Client: The target is a DUF2624 domain-containing protein from Eubacterium, or possibly one domain of it.

Target sequence: MENNIDDILKDKAFDCMDDKNKQELKELCIKMQGKSVEEALPFLMSYSGRLKNSKCTKSEKQAIIKILLSQLNDNERKQIMKFLKIMGM

Starting nanobody, numbered sequentially: QVQLVESGGGLVQPGGSLRLSCAASGFTIGDALTSWVRQAPGEGFEWVSSISRNGNTFDGDSAKGRFTTSRDDAKNTLYLQMSNLQPEDTGVYYCATFYRDHGGQFRLSWGQGTQVTVSS

Co-folded model of the target and the binder:
């Protein structure tokens, strides 16, 4: 699992992020493992807020959010994506 | 049927305090993730805070140091204690909940909001 996230973070979609920000994303993914979606979502909200203020492009932010949501089922992902879009995240 | 009803808004001077309530029915608020969000006139929505099933609170940048979110499971009610209010805190405050219906479907529901106006 950790090795998979390291490989994913090498994708060019994450080039807008420095090594510190990539490490924070990795730590967030690990922290979210083993939590219910209800427990994990506030961490997603906090991180998404930081992405809103980042210099990443809209498509780069969407790619990062998709990674964070990859552990969710389709129904959960759809509802959370609706909420994040409403929040401008 | 799930319902969220916000109350406690009003007109307050800068530096003042308000306590908002969000009364929930049709689901157990302690089993859900419920958030405060707000919308200033002519602007998009802003996340204010969330409270998890475990009672852990998470604050957006606007809330840190000034707002406290709490939950009373016996009353099935979420609270937002706001202090040191400033004109930029003016807006409609909503509670929004992610809950699971009886079929296990993850759903998002919103209240109708309560107006907060901070005016000198």
């Amino acid at each position: 699992m950790e090795n998979n996230i390291d490989d994913i973070l090498k994708d060019k979609a994450f080039d807008c992020m420095d090594d510190k920000n990539k490490q924070e994303l990795k730590e967030l993914c690990i922290k979210m493992q083993g939590k219910s979606v209800e427990e994990a979502l506030p961490f997603l909200m906090s991180y998404s807020g930081r992405l809103k203020n980042s210099k990443c492009t809209k498509s780069e932010k969407q790619a990062i959010i998709k990674i964070l949501l990859s552990q969710l089922n389709d129904n959960e992902r759809k509802q959370i994506m609706k909420f994040l879009k409403i929040m401008g995240m | 049927q799930v319902q969220l009803v916000e109350s406690g808004g009003g007109l307050v001077q800068p530096g003042g305090s308000l306590r908002l309530s969000c009364a929930a029915s049709g689901f157990t608020i302690g089993d859900a993730l419920t958030s405060w969000v707000r919308q200033a006139p002519g602007e998009g929505f802003e996340w204010v805070s969330s409270i998890s099933r475990n009672g852990n609170t998470f604050d957006g940048d606007s809330a840190k140091g000034r707002f406290t979110t709490s939950r009373d499971d016996a009353k099935n009610t979420l609270y937002l204690q706001m202090s040191n209010l400033q004109p930029e805190d003016t807006g409609v405050y909503y509670c929004a909940t992610f809950y699971r219906d009886h079929g296990g479907q993850f759903r998002l529901s919103w209240g109708q909001g309560t107006q907060v106006t901070v005016s000198s």

Consultant: All structures and binding effects here are computed, and only experiments could confirm them.

Client: The first candidate is F58Y/R100Y. Binder F58, in CDR2, rests against target P42 and F43, while R100, in CDR3, forms salt bridges with target E38 and E76.

Consultant: Predicted binding is about the same, so the starting design remains the template. Y58 keeps only P42, and Y100 hydrogen-bonds to E76. Binder R53 gains a salt bridge to E38, and binder F45 a backbone hydrogen bond to target K52, which may offset the losses.

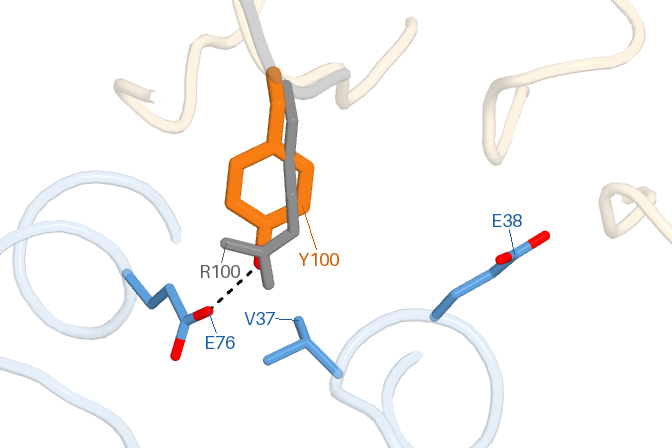
R100Y near target V37, E38 and E76, with the old side chain gray, the new one orange and target residues blue. Dashes in these pictures mark polar contacts in a single prediction; some don't hold up in repeat predictions, and the text doesn't count them.

Client: What about R100V alone, replacing the arginine that pairs with both glutamates?

Consultant: That is expected to be a much weaker binder, with no reliable placement on the target. Valine is short and nonpolar, so it presumably offers neither glutamate a partner.

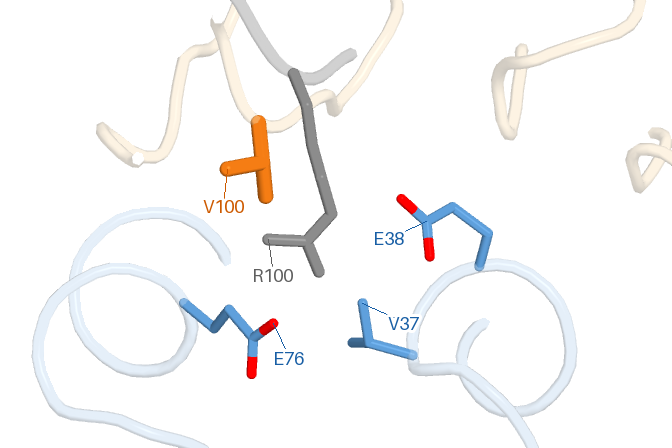
R100V laid onto the earlier design's pose, beside target V37, E38 and E76.

Client: And F98L/L108M in CDR3? F98 contacts target L41, Q79 and F83, and L108 also lies against F83.

Consultant: The modelled interface deteriorates sharply, and no convincing pose emerges. Leucine may fill this largely hydrophobic patch less well than a ring, but either change could be responsible.

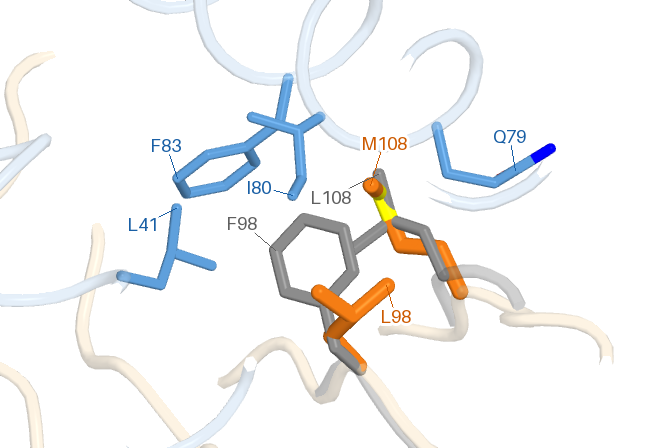
F98L/L108M laid onto the earlier design's pose, with target L41, Q79, I80 and F83.

Client: F58W/R100K changes the ring on target P42 and F43, and the charged group at E38 and E76.

Consultant: It is predicted to bind far more weakly, and its position is uncertain. Tryptophan may be too bulky, or lysine a poor substitute for arginine's broad charged tip. This pair cannot separate the two.

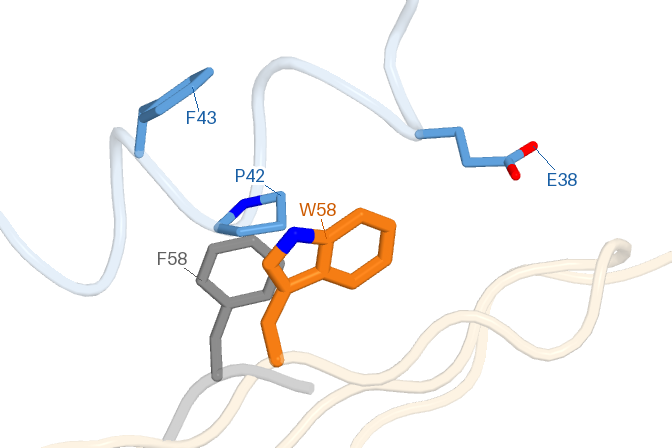
F58W with target E38, P42 and F43.

Client: How does F106L fare? This CDR3 ring touches target V37, E38, E76, Q79 and I80, and its backbone hydrogen-bonds to N75.

Consultant: It is predicted to bind more tightly and becomes the template. L106 retains the N75 bond and packs against E76 and I80, while binder Q105 now meets N75. Leucine touches fewer residues, so the contacts alone don't explain the gain. Perhaps a smaller side chain lets the loop settle more comfortably.

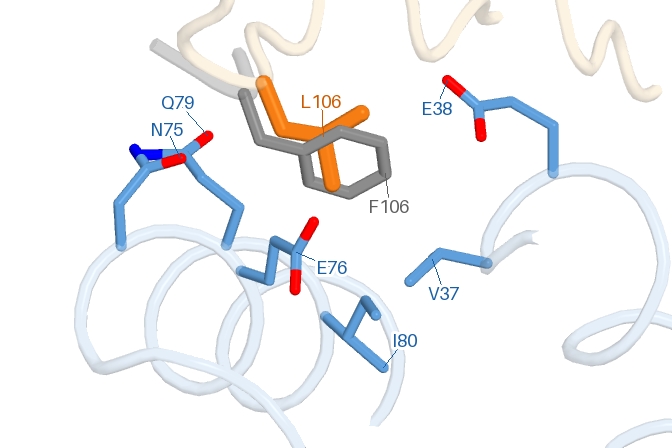
F106L among target V37, E38, N75, E76, Q79 and I80.

Client: Next is A32V in CDR1, where the alanine only grazes target E38.

Consultant: The modelled interface is essentially unchanged, and the template stays. V32 packs against E38, but binder L33 loses its own contact there, so it looks like an even exchange.

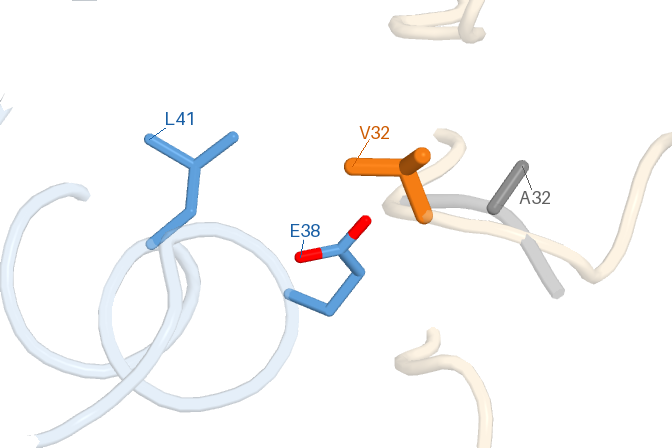
A32V beside target E38 and L41.

Client: What happens with S50Y/F58L in CDR2? Both original residues sit on target P42, and F58 also reaches F43.

Consultant: Predicted binding is much weaker. Y50 contacts L41 and P42 and hydrogen-bonds to the E38 backbone, but L58 misses F43. Binder A96 gains target F83, while binder L33 loses P42 and framework W110 loses target M87. The large tyrosine may displace its neighbors, though the leucine could also contribute.

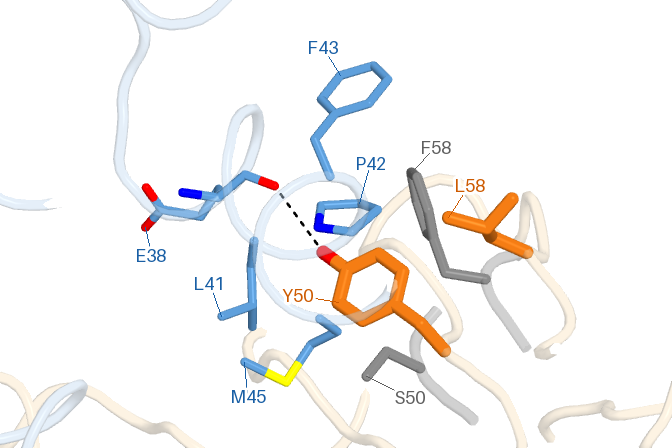
S50Y/F58L with target E38, L41, P42, F43 and M45.

Client: Take S50I/L106T. S50 touches target P42, while L106 contacts E76 and I80 and bonds to N75 through its backbone.

Consultant: This is expected to bind about as well as the template, which stays. I50 reaches L41 and P42. T106 keeps the N75 bond, hydrogen-bonds to E76 and packs against target V37 and Q79. Gains and losses seem to cancel, since binder F58 loses F43, R100 its E38 salt bridge and W110 its M87 contact.

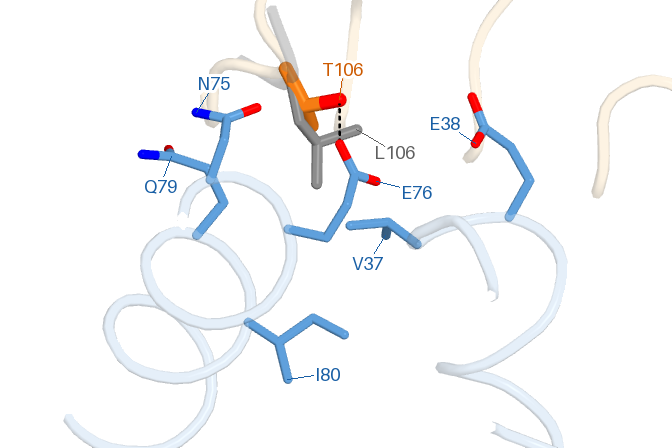
L106T among target V37, E38, N75, E76, Q79 and I80.

Client: And D31Y/F98Y? D31, in CDR1, only brushes target E38, while F98 nestles among L41, Q79, I80 and F83.

Consultant: A much weaker binder is expected, with no dependable pose. A hydroxyl may be hard to accommodate in the mostly nonpolar surroundings of position 98, but this pair leaves the role of D31Y open.

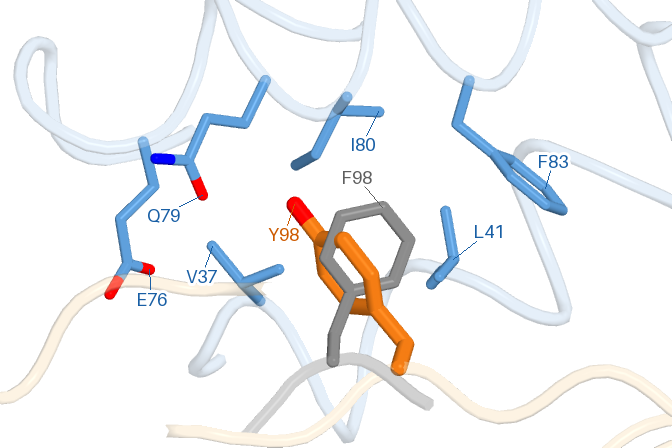
F98Y with target V37, L41, E76, Q79, I80 and F83.

Client: What does R100K do by itself to the arginine's pairing with target E38 and E76?

Consultant: It is predicted to bind more weakly. Lysine keeps the E76 salt bridge but loses E38. The charge is the same, so arginine's advantage probably lies in a broader tip that can engage both glutamates.

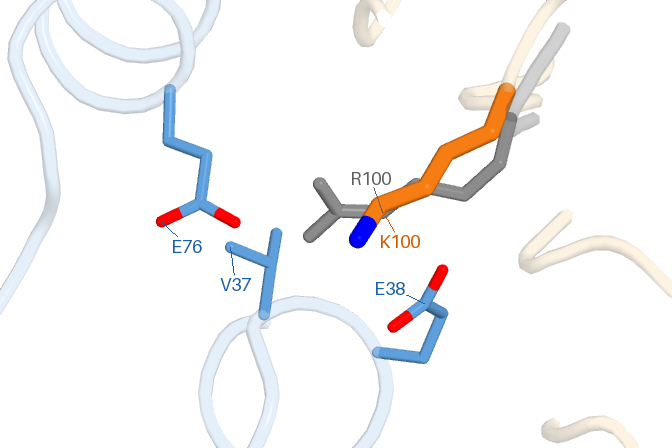
R100K near target V37, E38 and E76.

Client: Consider D59E/A96Y. D59, in CDR2, has no consistent target contact, and A96, in CDR3, just skims target F83.

Consultant: The modelled interface deteriorates badly. E59 hardly reaches target S46. Y96 packs against F83, but binder framework residues V37 and W110 lose that ring, and W110 also loses M87. Tyrosine plausibly crowds out existing packing, although its effect isn't isolated.

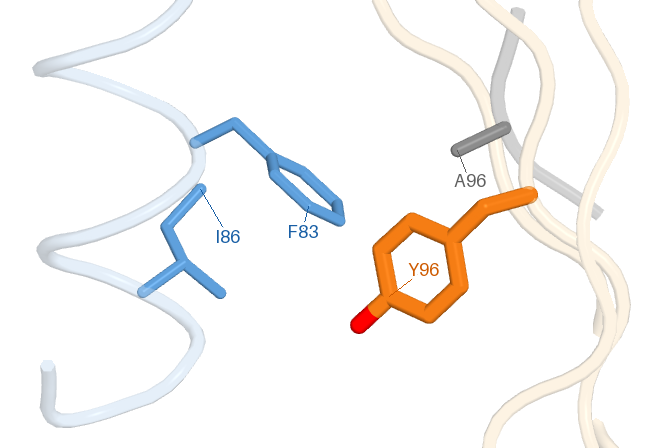
A96Y beside target F83 and I86.

Client: What about L33V/S35P in CDR1? L33 lies against target E38, L41 and P42, while S35 makes no lasting contact.

Consultant: The pair is expected to give a stronger binder, and it joins F106L in the template. V33 keeps the leucine's partners, P35 packs against target M45 and F83, and binder F98 gains M45 too. Compact nonpolar side chains seem to suit this hydrophobic surface, though neither change can be credited separately.

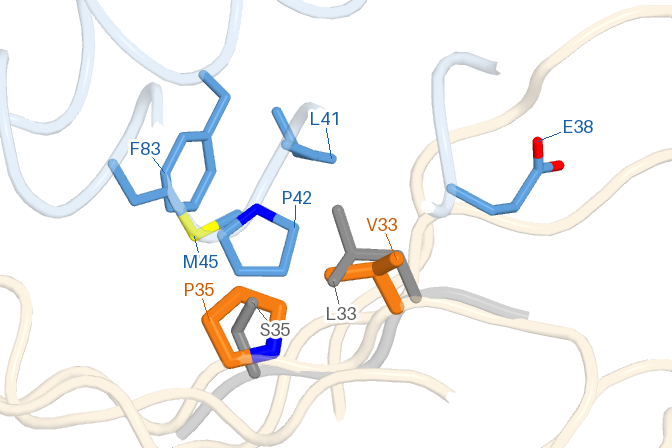
L33V/S35P with target E38, L41, P42, M45 and F83.

Client: On that template, R100H puts histidine where arginine bridges target E38 and E76.

Consultant: Weaker binding is predicted. H100 makes no stable contact, probably because it is shorter and mostly uncharged. Binder R53 takes up a salt bridge with E38, but packing slips elsewhere: binder V33 loses L41, P35 loses M45 and W47 loses S46.

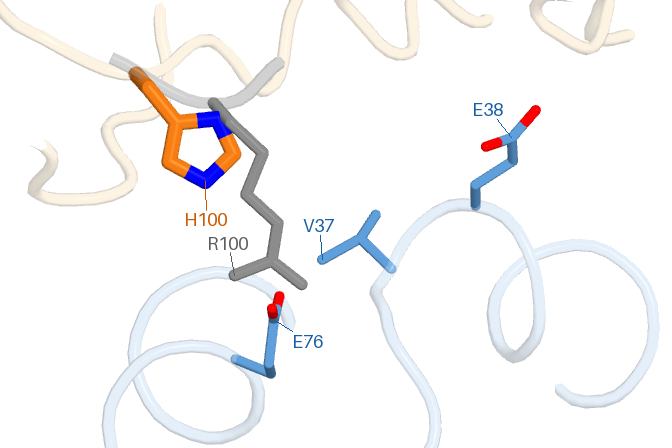
R100H near target V37, E38 and E76.

Client: And F98Y alone? The phenylalanine now contacts target L41, M45, Q79, I80 and F83.

Consultant: It is predicted to bind far more weakly, with no trustworthy pose. The added hydroxyl is therefore enough for a large predicted loss without D31Y. It probably lacks room or a hydrogen-bonding partner there.

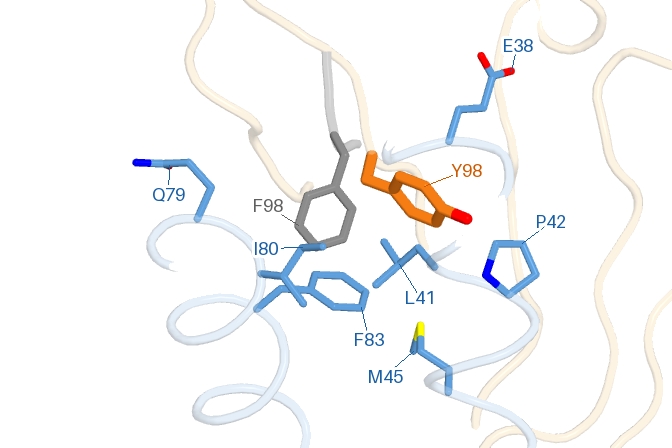
F98Y with target E38, L41, P42, M45, Q79, I80 and F83.

Client: How about R53S/F58Y in CDR2? R53 leans on target E38, and F58 on P42 and F43.

Consultant: The modelled interface deteriorates. S53 no longer holds on to the target, and Y58 again keeps only P42. Losing a long positive side chain beside E38 could matter, as could losing F43. F58Y also appeared in a neutral pair, so its own cost is unclear.

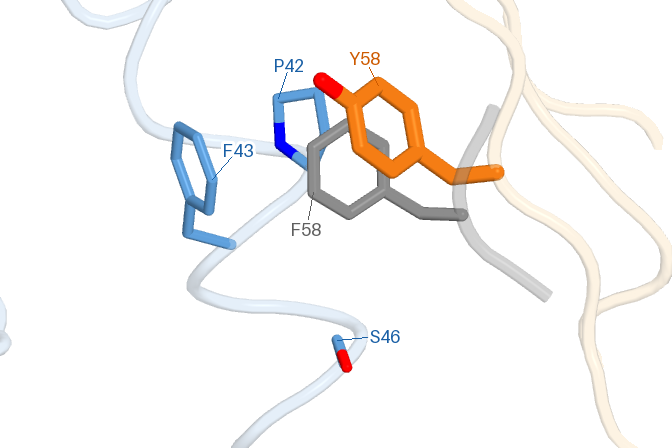
F58Y with target P42, F43 and S46.

Client: S52T adds a methyl group to a CDR2 serine that scarcely reaches target P42.

Consultant: Predicted binding holds level, so the change isn't carried forward. Threonine does pack against P42, but that small addition apparently counts for little.

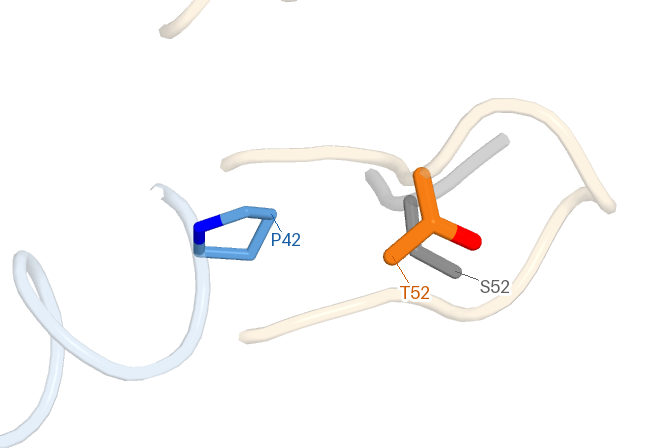
S52T beside target P42.

Client: What of R107Q, at a CDR3 arginine that only brushes target Q79?

Consultant: No real difference in binding is expected, and the template stands. Glutamine touches Q79 just as lightly, suggesting that this position is peripheral and its charge dispensable.

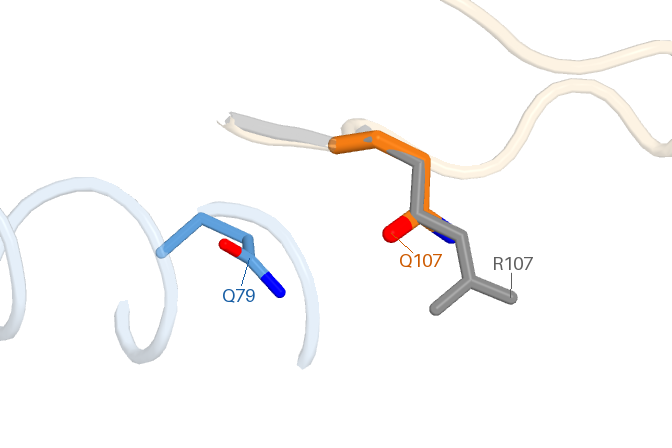
R107Q beside target Q79.

Client: And V33Q, where the CDR1 valine packs against target E38, L41 and P42?

Consultant: That is expected to be a far weaker binder. Q33 only grazes target V37, E38 and L41. Binder F98 gains target V37 but loses M45, while W47 loses S46 and F58 loses F43. A polar amide seems ill-suited to a spot that takes leucine or valine.

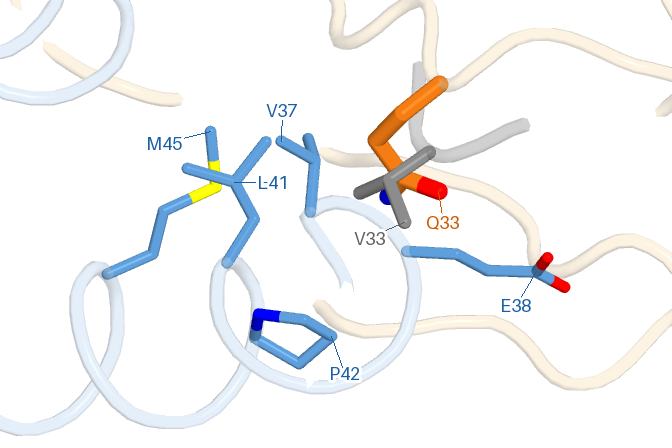
V33Q with target V37, E38, L41, P42 and M45.

Client: Which design comes out best overall?

Consultant: The one carrying L33V/S35P/F106L. It is predicted to bind much more tightly than the start, with moderate confidence in the modelled interface.

Final sequence: QVQLVESGGGLVQPGGSLRLSCAASGFTIGDAVTPWVRQAPGEGFEWVSSISRNGNTFDGDSAKGRFTTSRDDAKNTLYLQMSNLQPEDTGVYYCATFYRDHGGQLRLSWGQGTQVTVSS

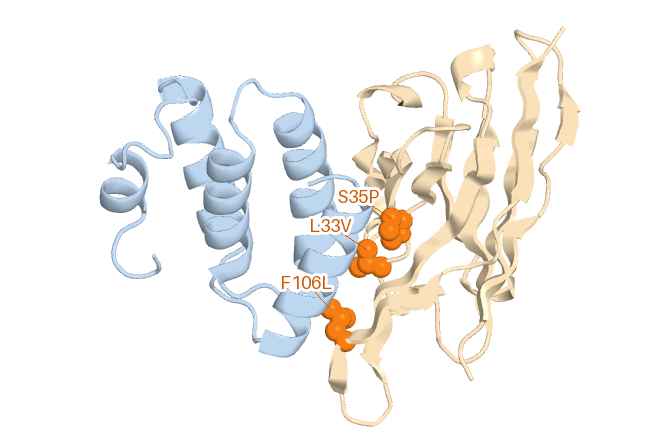
The whole final complex, with the target pale blue, the binder pale orange and side chains that differ from the start as orange spheres.

Client: So what does this target want from a binder?

Consultant: The predictions favor close nonpolar packing on the target helices bearing L41, P42, M45, I80 and F83. That means phenylalanine at binder position 98, with the compact V33 and P35 pair alongside. Binder framework residues V37, F45 and W110 cover target F83, I86 and M87, while W47 lies on M45 and S46. Phenylalanine at 58 reaches both P42 and F43, which tyrosine and leucine do not.

On the acidic side, they favor arginine at 100, spanning target E38 and E76, over lysine, histidine or valine, although tyrosine is tolerated together with F58Y. Leucine is preferred to phenylalanine at 106, where the backbone bonds to target N75. Binder positions 32, 52 and 107 accept modest changes without predicted benefit.

They argue against tyrosine at 98 and glutamine at 33 and, less certainly because those changes come in pairs, against large rings at 50 or 96. A new contact seems to be worth little if it displaces the packing around it.